Side-chain replacements in a minibinder against a Hexacorallia decarboxylase

Target sequence: MPTMHVQTNKQIVLEIMASQMSISTINALDFKEFIRRFGNVVEGTSLCAAALFSKRPFASFDQFVTVMWQLFDDLPDHCKEGILRNHRDLASRWEALSAESKREQTQAGISIKSLSTKESQEMEYLNEMYKKKFEFPFVICSRLNNKEGISKQIRTRLNNDKDVELKHGIEEVKKIVLLRMKDLVAYGNSKL

Starting binder sequence: QRRISLEKRLLKFAEEEFKKYDEKAFKKFLSSVDKTDKDVQFLLFLFKIIAKFIKKKKKKKKKK

Modelled complex:
């Protein structure tokens, strides 16, 4: 239901495309500007952007993404857990969320502002159960899900072993990274 | 919060690696951090990866 206060999805897409950087621009950024632009692509871990900067130049958007994905795959388990630990719980306090997380949770209908009191309490309980069992937060790419699917996934994933959930969490981070990079970078004929 | 401050300091050292690295200042900084902290271990491991990439680039540049 559009209101005078809400942009259409088409308007949002056009604004994103107009602001996207080319790969040649990305290869030319100085360190400070690169970190300013890409520092929260991996939520809460801007050293990942510094590592990506050191692998320049990139030939394509797909290479830009896959170099970051390979960095994750090459990390030992305690570092993969560190990446997950820097993600905030779904439906947490609005002022604690990054701008990126706010947009993502709002789109999925899972933000603290869009959930009922009962729904928020259930998410808080499930987040706490997940963290107690695995010692890292539940991470899911909310842009590829909705409220009902997210609720089903956390309940299902609570039954998994820790090794399975560590891999699953990192795969979700990869999806978040891809979509955040698509917001910032002209991706043309990307196969991703 | 101490994790955020540590990451900012490591980013500054990474930036200096792309220009000119002060190894003495970095070693002094390392003596001041709690290396038993899990988040410190994580951030230092990431920085080590970055430093390896930078060293590889400097060696390739000298060979050319």
């Amino acid at each position: 239901m559009p209101t005078m206060h809400v942009q259409t999805n088409k308007q949002i897409v056009l604004e994103i495309m107009a602001s996207q950087m080319s790969i040649s621009t990305i290869n030319a950024l100085d360190f400070k500007e690169f970190i300013r632009r890409f520092g929260n692509v991996v939520e809460g871990t801007s050293l990942c952007a510094a590592a990506l900067f050191s692998k320049r130049p990139f030939a394509s958007f797909d290479q830009f993404v896959t170099v970051m994905w390979q960095l994750f795959d090459d990390l030992p388990d305690h570092c993969k857990e560190g990446i997950l630990r820097n993600h905030r719980d779904l439906a947490s306090r609005w002022e604690a969320l990054s701008a990126e997380s706010k947009r993502e949770q709002t789109q999925a209908g899972i933000s603290i502002k869009s959930l009922s009191t009962k729904e928020s309490q259930e998410m808080e309980y499930l987040n706490e159960m997940y963290k107690k069992k695995f010692e890292f937060p539940f991470v899911i790419c909310s842009r590829l899900n909705n409220k009902e699917g997210i609720s089903k996934q956390i309940r299902t994933r609570l039954n998994n072993d820790k090794d399975v959930e560590l891999k699953h969490g990192i795969e979700e981070v990869k999806k978040i990274v891809l979509l955040r990079m698509k917001d910032l970078v002209a991706y043309g004929n990307s196969k991703l | 919060q101490r994790r955020i401050s540590l990451e900012k300091r490591l980013l500054k050292f990474a930036e200096e690696e792309f220009k000119k690295y002060d190894e003495k200042a970095f070693k002094k900084f390392l003596s001041s951090v709690d290396k038993t902290d899990k988040d410190v271990q994580f951030l230092l491991f990431l920085f080590k990866i970055i430093a390896k990439f930078i060293k590889k680039k400097k060696k390739k540049k000298k060979k050319k």

The target is 2-oxo-4-hydroxy-4-carboxy-5-ureidoimidazoline decarboxylase from Hexacorallia. The site is mostly helical, with a nonpolar center around target Leu47, Ala50 and Ala51, flanked by Phe31 and by a stretch running from Leu75 to Asn86. The 64-residue binder meets it with helices 1 and 3. All structures and effects described here are a model's predictions and have not been verified by measurement. Each step modifies the current lead, the best design so far.

1. F45Y and I50V are made in helix 3 of the starting binder, where Phe45 rests on target Pro76 and Cys79, and Ile50 on target Leu47, Ala50 and Ala51. Per the model, binding moves upward, and both replacements are carried forward. Tyr45 adds target Leu75, while Val50 gives up Leu47, and hydrogen bonds to target Ser46 and Ser54 are lost elsewhere. Broader packing by the tyrosine may outweigh these losses, although this step does not separate the replacements.

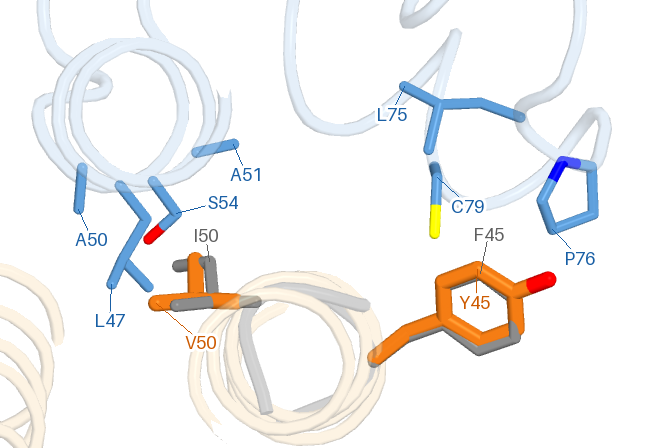
F45Y and I50V, with old side chains in gray, new ones in orange, and target residues including Leu47, Ala50, Leu75 and Pro76 in blue. These views use one predicted model apiece and draw its polar contacts as dashes; the description keeps to bonds found in a majority of the models.

2. L11H and V50I change binder Leu11, which touches target Ile35, Ser46 and Leu47 from helix 1, and Val50, which touches target Ala50 and Ala51. Predicted binding worsens sharply, and the pair is discarded. Ile50 regains target Leu47, but His11 loses Ser46, and other packing against target Ser46 and Leu75 disappears. A plausible cause is the cost of placing a polar imidazole between aliphatic side chains.

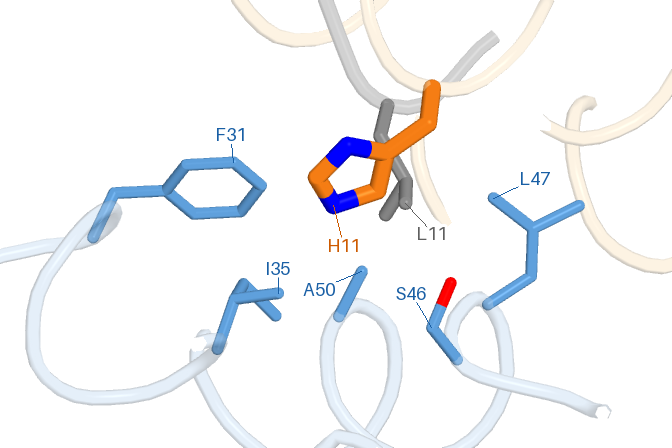
L11H beside target Ile35, Ser46 and Leu47.

3. F18H replaces a helix 1 ring that lies against target Phe31 and Phe53. Judged against the current lead, it confers improved binding in the model and is retained. His18 touches the same residues, so the contacts do not explain the gain. A smaller, more polar ring may suit this end of the interface.

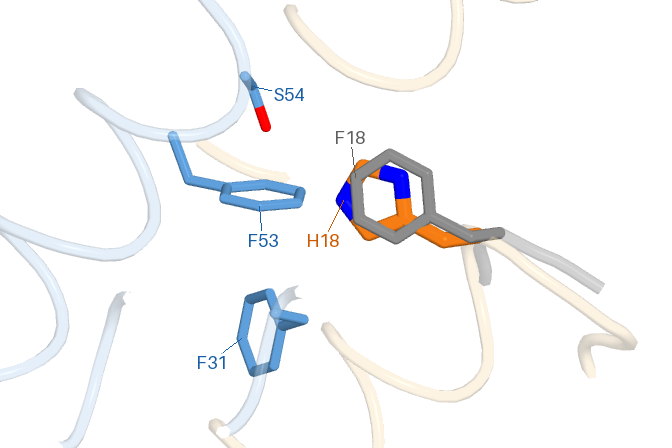
F18H beside target Phe31, Phe53 and Ser54.

4. K38W replaces a helix 3 lysine that leans on target Arg85. With it in place, computed binding stays about level, and the current lead stands. Trp38 spreads over target His78, Glu81, Gly82 and Arg85, but the salt bridge from binder Asp39 to Arg85 is lost. The added packing and the lost ion pair may cancel.

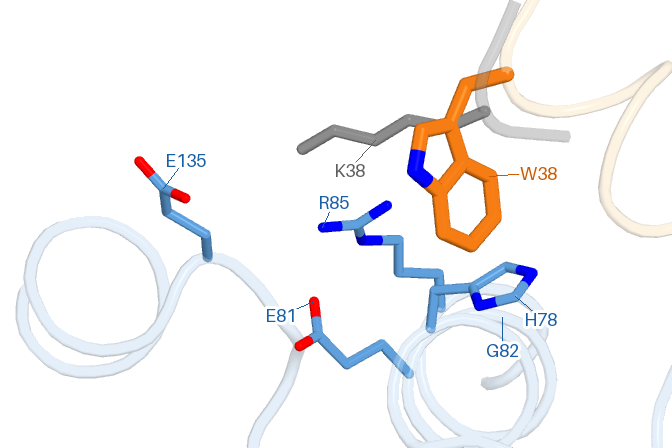
K38W beside target His78, Glu81, Gly82 and Arg85.

5. E7Q, L10Y, Y45R and L46F are made together. Binder Glu7 hydrogen-bonds to the backbone of target Ser46 and Leu47, Leu10 touches target Leu47, Tyr45 covers target Pro76, His78 and Cys79, and Leu46 meets target Leu47 and Leu75. Modelled binding is severely impaired, and none is kept. Gln7 adds a backbone bond to target Gly44, Tyr10 stays on Leu47, and Phe46 additionally reaches target Thr45, Cys48 and Ile83. Arg45 loses target His78, and binder Lys38 and Asp39 both release target Arg85. Crowding by Phe46 or the loss of the Tyr45 ring may unsettle helix 3.

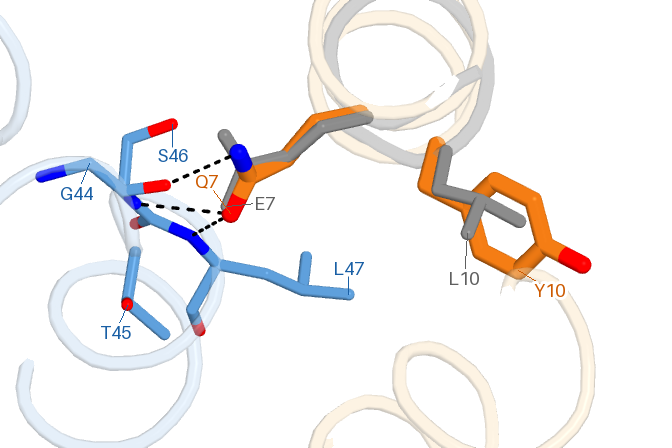
E7Q and L10Y beside target Gly44 through Leu47.

6. L43W, L46Q, V50A and F53L all lie in helix 3. Binder Leu43 touches target Leu47, Leu46 target Leu47 and Leu75, and Val50 target Ala50 and Ala51, while binder Phe53 covers target Ala51, Ser54 and Lys55. The predicted outcome is a large loss, and the set is discarded. The binder cannot be placed reliably, so its new contacts are unknown. Adding bulk and polarity while shortening other side chains probably spoils the fit of this nonpolar face.

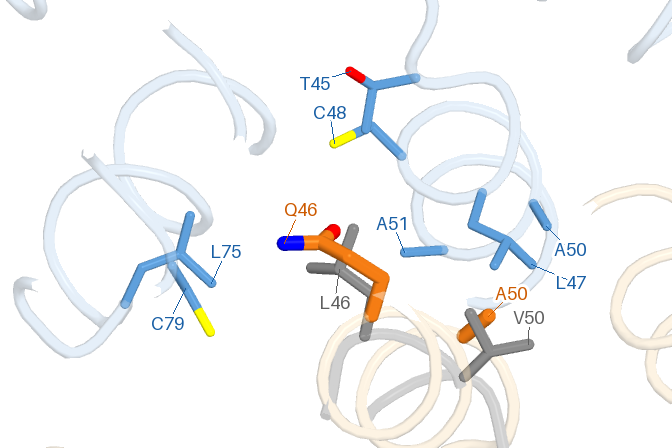
V50A and L46Q with target Leu47, Ala50, Ala51 and Leu75.

7. V50I alone lengthens the binder side chain that sits on target Ala50 and Ala51. Per the model, binding moves neither up nor down appreciably, so Val50 stays. Ile50 reaches target Leu47, and binder Glu7 regains a hydrogen bond to target Ser46. Either branched residue appears to fit, which points to L11H for the loss in step 2 and F45Y for the gain in step 1, although both steps preceded F18H.

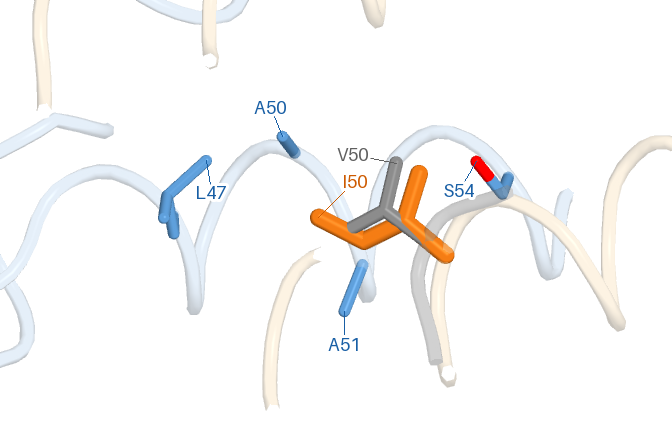
V50I beside target Leu47, Ala50 and Ala51.

8. E7Q, F26T, I49L and F53L are combined. In the binder, Glu7 holds the backbone of target Ser46 and Leu47, Phe26 in helix 2 has no lasting target contact, Ile49 meets target Leu71, and Phe53 covers target Ala51, Ser54 and Lys55. Predicted binding holds, and the current lead is unchanged. Gln7 adds hydrogen bonds to target Gly44 and Ser46, Thr26 stays off the interface, Leu49 only grazes target Leu71 and Leu75, and Leu53 keeps the ring's partners. The replacements may each be tolerated, or small effects may offset one another.

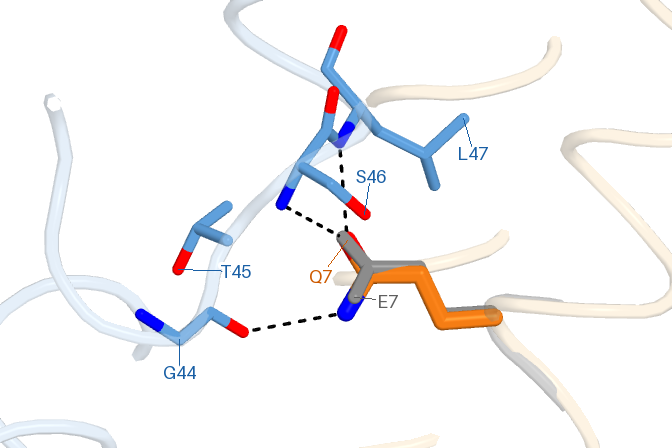
E7Q beside target Gly44, Thr45, Ser46 and Leu47.

9. E15D and K57I alter binder Glu15, which lies against target Phe31 and Lys32, and Lys57, which hydrogen-bonds to the backbone of target Arg56. Judged against the current lead, the pair confers no clear change in computed binding and is not adopted. Asp15 keeps the same neighbors, while Ile57 exchanges the hydrogen bond for packing on target Ser54, possibly an even trade.

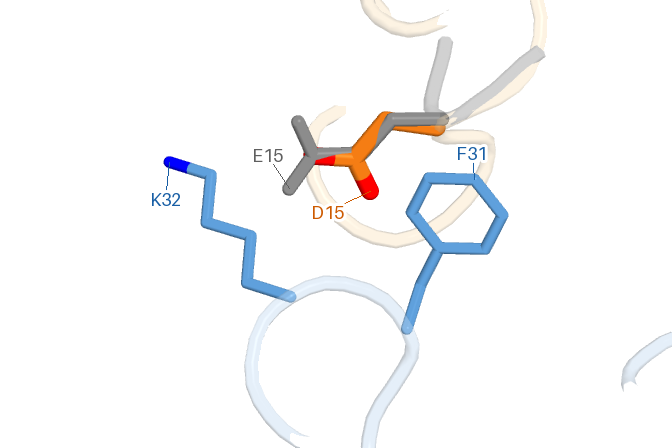
E15D beside target Phe31 and Lys32.

10. E15D, E17A, F53L and K59E are made together. Binder Glu15 touches target Phe31 and Lys32, binder Phe53 touches target Ala51, Ser54 and Lys55, and binder Glu17 and Lys59 have no stable partner on the target. With these in place, predicted binding rises, and all four enter the current lead. Asp15 now forms a salt bridge with target Lys32, Leu53 preserves the packing, and Ala17 and Glu59 remain off the interface. The bridge may help, but E15D did not form it in step 9, and F53L came with no gain in step 8, so the credit belongs to the combination.

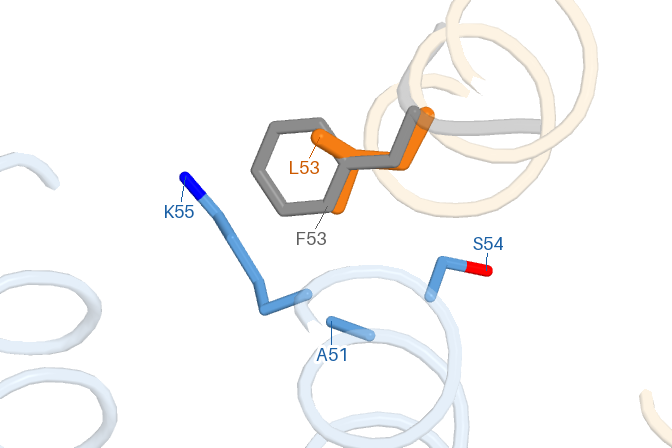
F53L beside target Ala51, Ser54 and Lys55.

11. A14F and F47W enlarge binder Ala14, which sits against target Phe31, and Phe47, which only brushes target Leu47. Binding is predicted to be strongly impaired, and neither is kept. Phe14 adds target Ala50 and Phe53, while Trp47 remains marginal. However, binder Asp15 loses target Lys32, salt bridge included, and His18 loses target Phe31. The new ring at position 14 probably wedges its helix 1 neighbors away from the target.

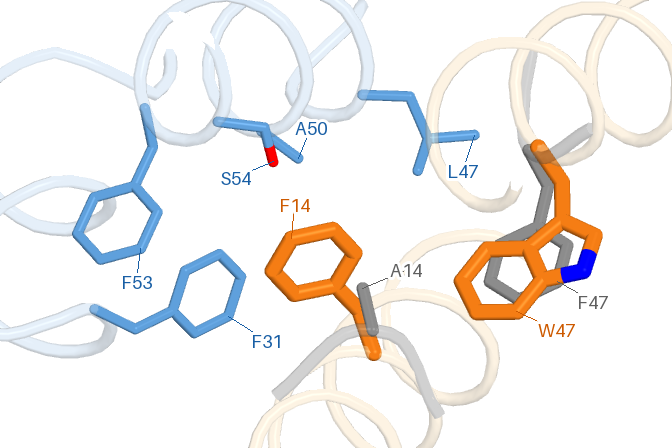
A14F and F47W with target Phe31, Leu47, Ala50 and Phe53.

12. E7Q alone removes the charge from binder Glu7, which lies along target Thr45 to Leu47 and bonds to the backbone there. The computed outcome is a wash, and Glu7 remains. Gln7 keeps these contacts and adds hydrogen bonds to the backbone of target Gly44 and to Ser46. An amide can donate as well as accept, but the extra bonds may only compensate for losing a stronger, charged acceptor.

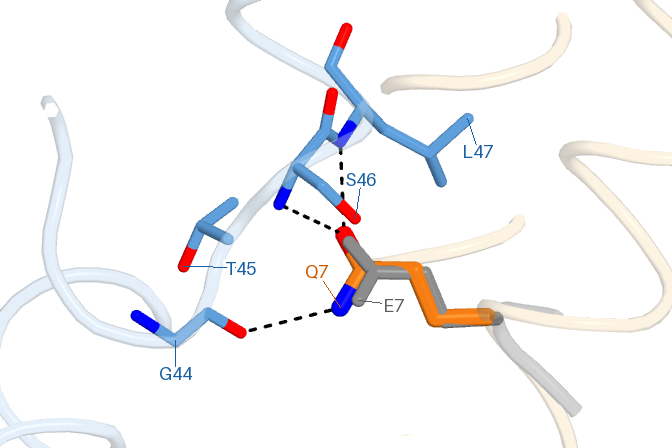
E7Q with the target segment from Gly44 to Leu47.

13. D15H and D39E change the binder aspartates that form salt bridges with target Lys32 and Arg85, respectively. Per the model, binding moves little either way, and the current lead stands. His15 touches target Phe31 and Lys32 without the bridge, Glu39 keeps its bridge, and binder Arg3 gains a backbone hydrogen bond to target Gly44. The Lys32 ion pair therefore seems dispensable, or at least replaceable.

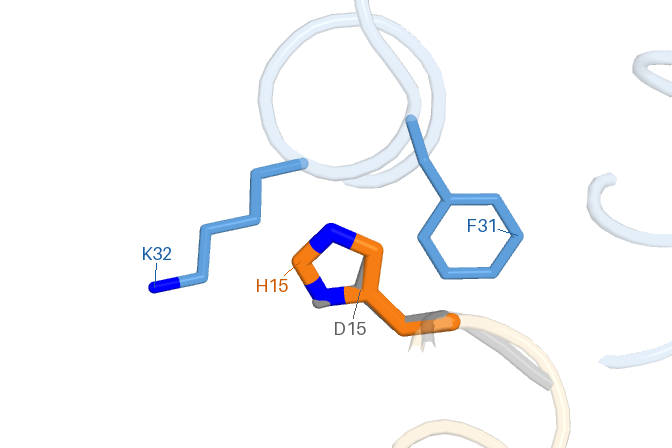
D15H beside target Phe31 and Lys32.

14. K8N, H18Y, K38R and K57I are combined. In the binder, Lys8 has no persistent target contact, His18 touches target Phe31 and Phe53, Lys38 lies against the like-charged target Arg85, and Lys57 bonds to the backbone of target Arg56. Modelled binding worsens, and the set is dropped. Asn8 stays clear, Tyr18 adds a hydrogen bond to target Ser54, Arg38 remains by Arg85, and Ile57 again trades its bond for packing on Ser54. A preference for the smaller ring at position 18 would agree with step 3, but the cause is not isolated.

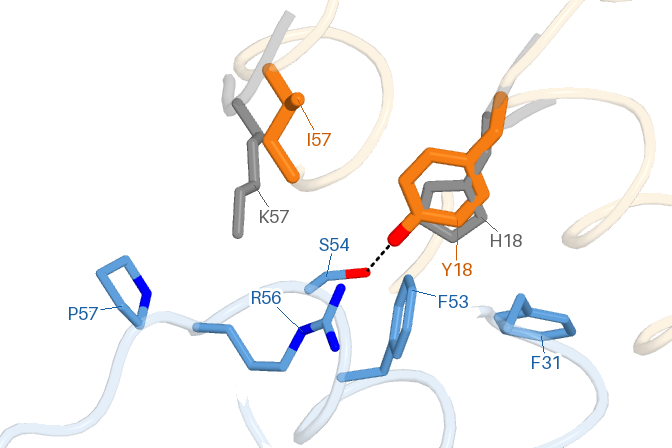
H18Y and K57I with target Phe31, Phe53, Ser54 and Arg56.

15. E7Q and K38R alter binder Glu7, on the backbone of target Ser46 and Leu47, and Lys38, next to target Arg85. Judged against the current lead, they confer essentially no change in predicted binding and are not retained. Gln7 again reaches the backbone of target Gly44, and Arg38 forms a salt bridge with target Glu135. Continued repulsion from Arg85 may limit the value of that bridge.

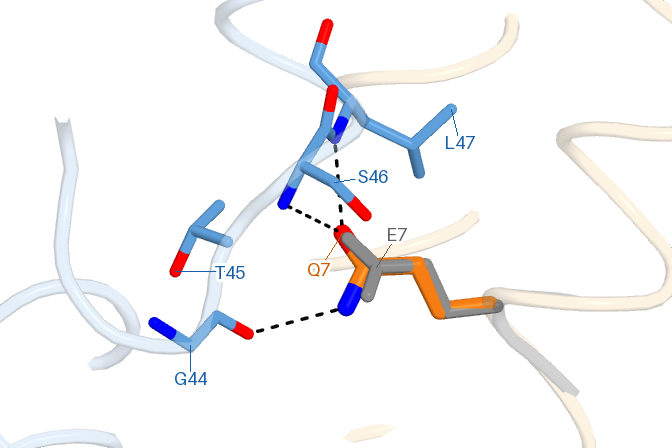
E7Q near target Gly44, Ser46 and Leu47.

16. E7L, D15E, D39N and F42H are made together. Binder Glu7 bonds to the target backbone, Asp15 and Asp39 pair with target Lys32 and Arg85, and Phe42 sits among target Thr45, Cys79, Gly82 and Ile83. With these in place, computed binding falls steeply, and the current lead is kept. Leu7 touches only target Leu47, Glu15 and Asn39 form no salt bridges, and His42 loses target Thr45 and Ile83. Binder Leu11, Lys38 and Tyr45 also lose some packing. The simultaneous loss of polar anchors and nonpolar contact is the likely cause.

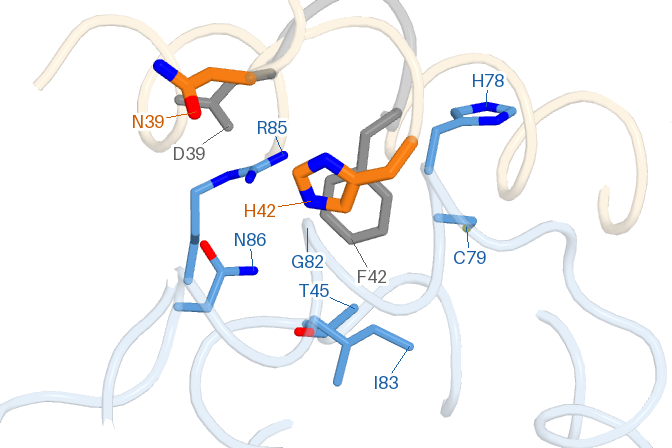
F42H and D39N with target Thr45, Cys79, Gly82, Ile83 and Arg85.

The best design is that of step 10, which is predicted to bind far better than the start. It carries E15D, E17A, F18H, F45Y, I50V, F53L and K59E.

Final binder sequence: QRRISLEKRLLKFADEAHKKYDEKAFKKFLSSVDKTDKDVQFLLYLFKIVAKLIKKKKEKKKKK

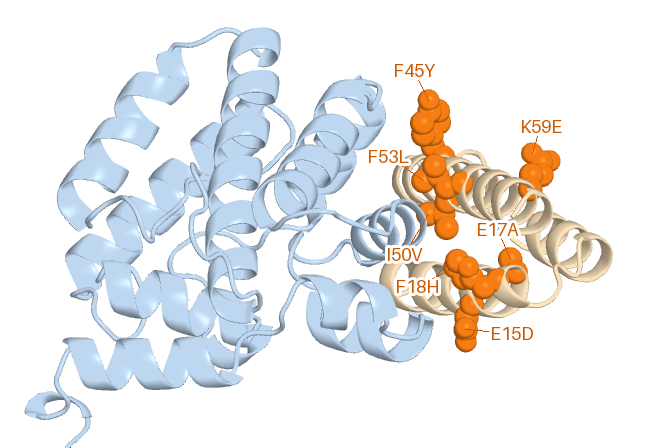
The whole final complex, with the target in pale blue, the binder in pale orange, and side chains that differ from the start as orange spheres.

The predictions favor a nonpolar binder face of moderate bulk. Binder Leu10, Leu11, Leu43 and Leu46 surround target Leu47, valine or isoleucine at position 50 covers target Ala50 and Ala51, and leucine suffices at position 53. Binder Phe42 and Tyr45 supply aromatic packing around target Cys79, while target Phe31 appears best served by a small residue at binder position 14 and histidine at 18.

Around this core, the favored designs have glutamate or glutamine at binder position 7 to hydrogen-bond with the backbone of target Ser46 and Leu47, and an acid at 39 facing target Arg85. Binder positions 15 and 38 seem more permissive. The changes to avoid, all inferred from combined replacements, are polar residues at binder positions 11, 42 or 46, larger side chains at 14, 43 or 46, arginine at 45 and a nonpolar residue at 7. Added contacts bring no predicted gain in the steps where they displace a neighbor's salt bridge.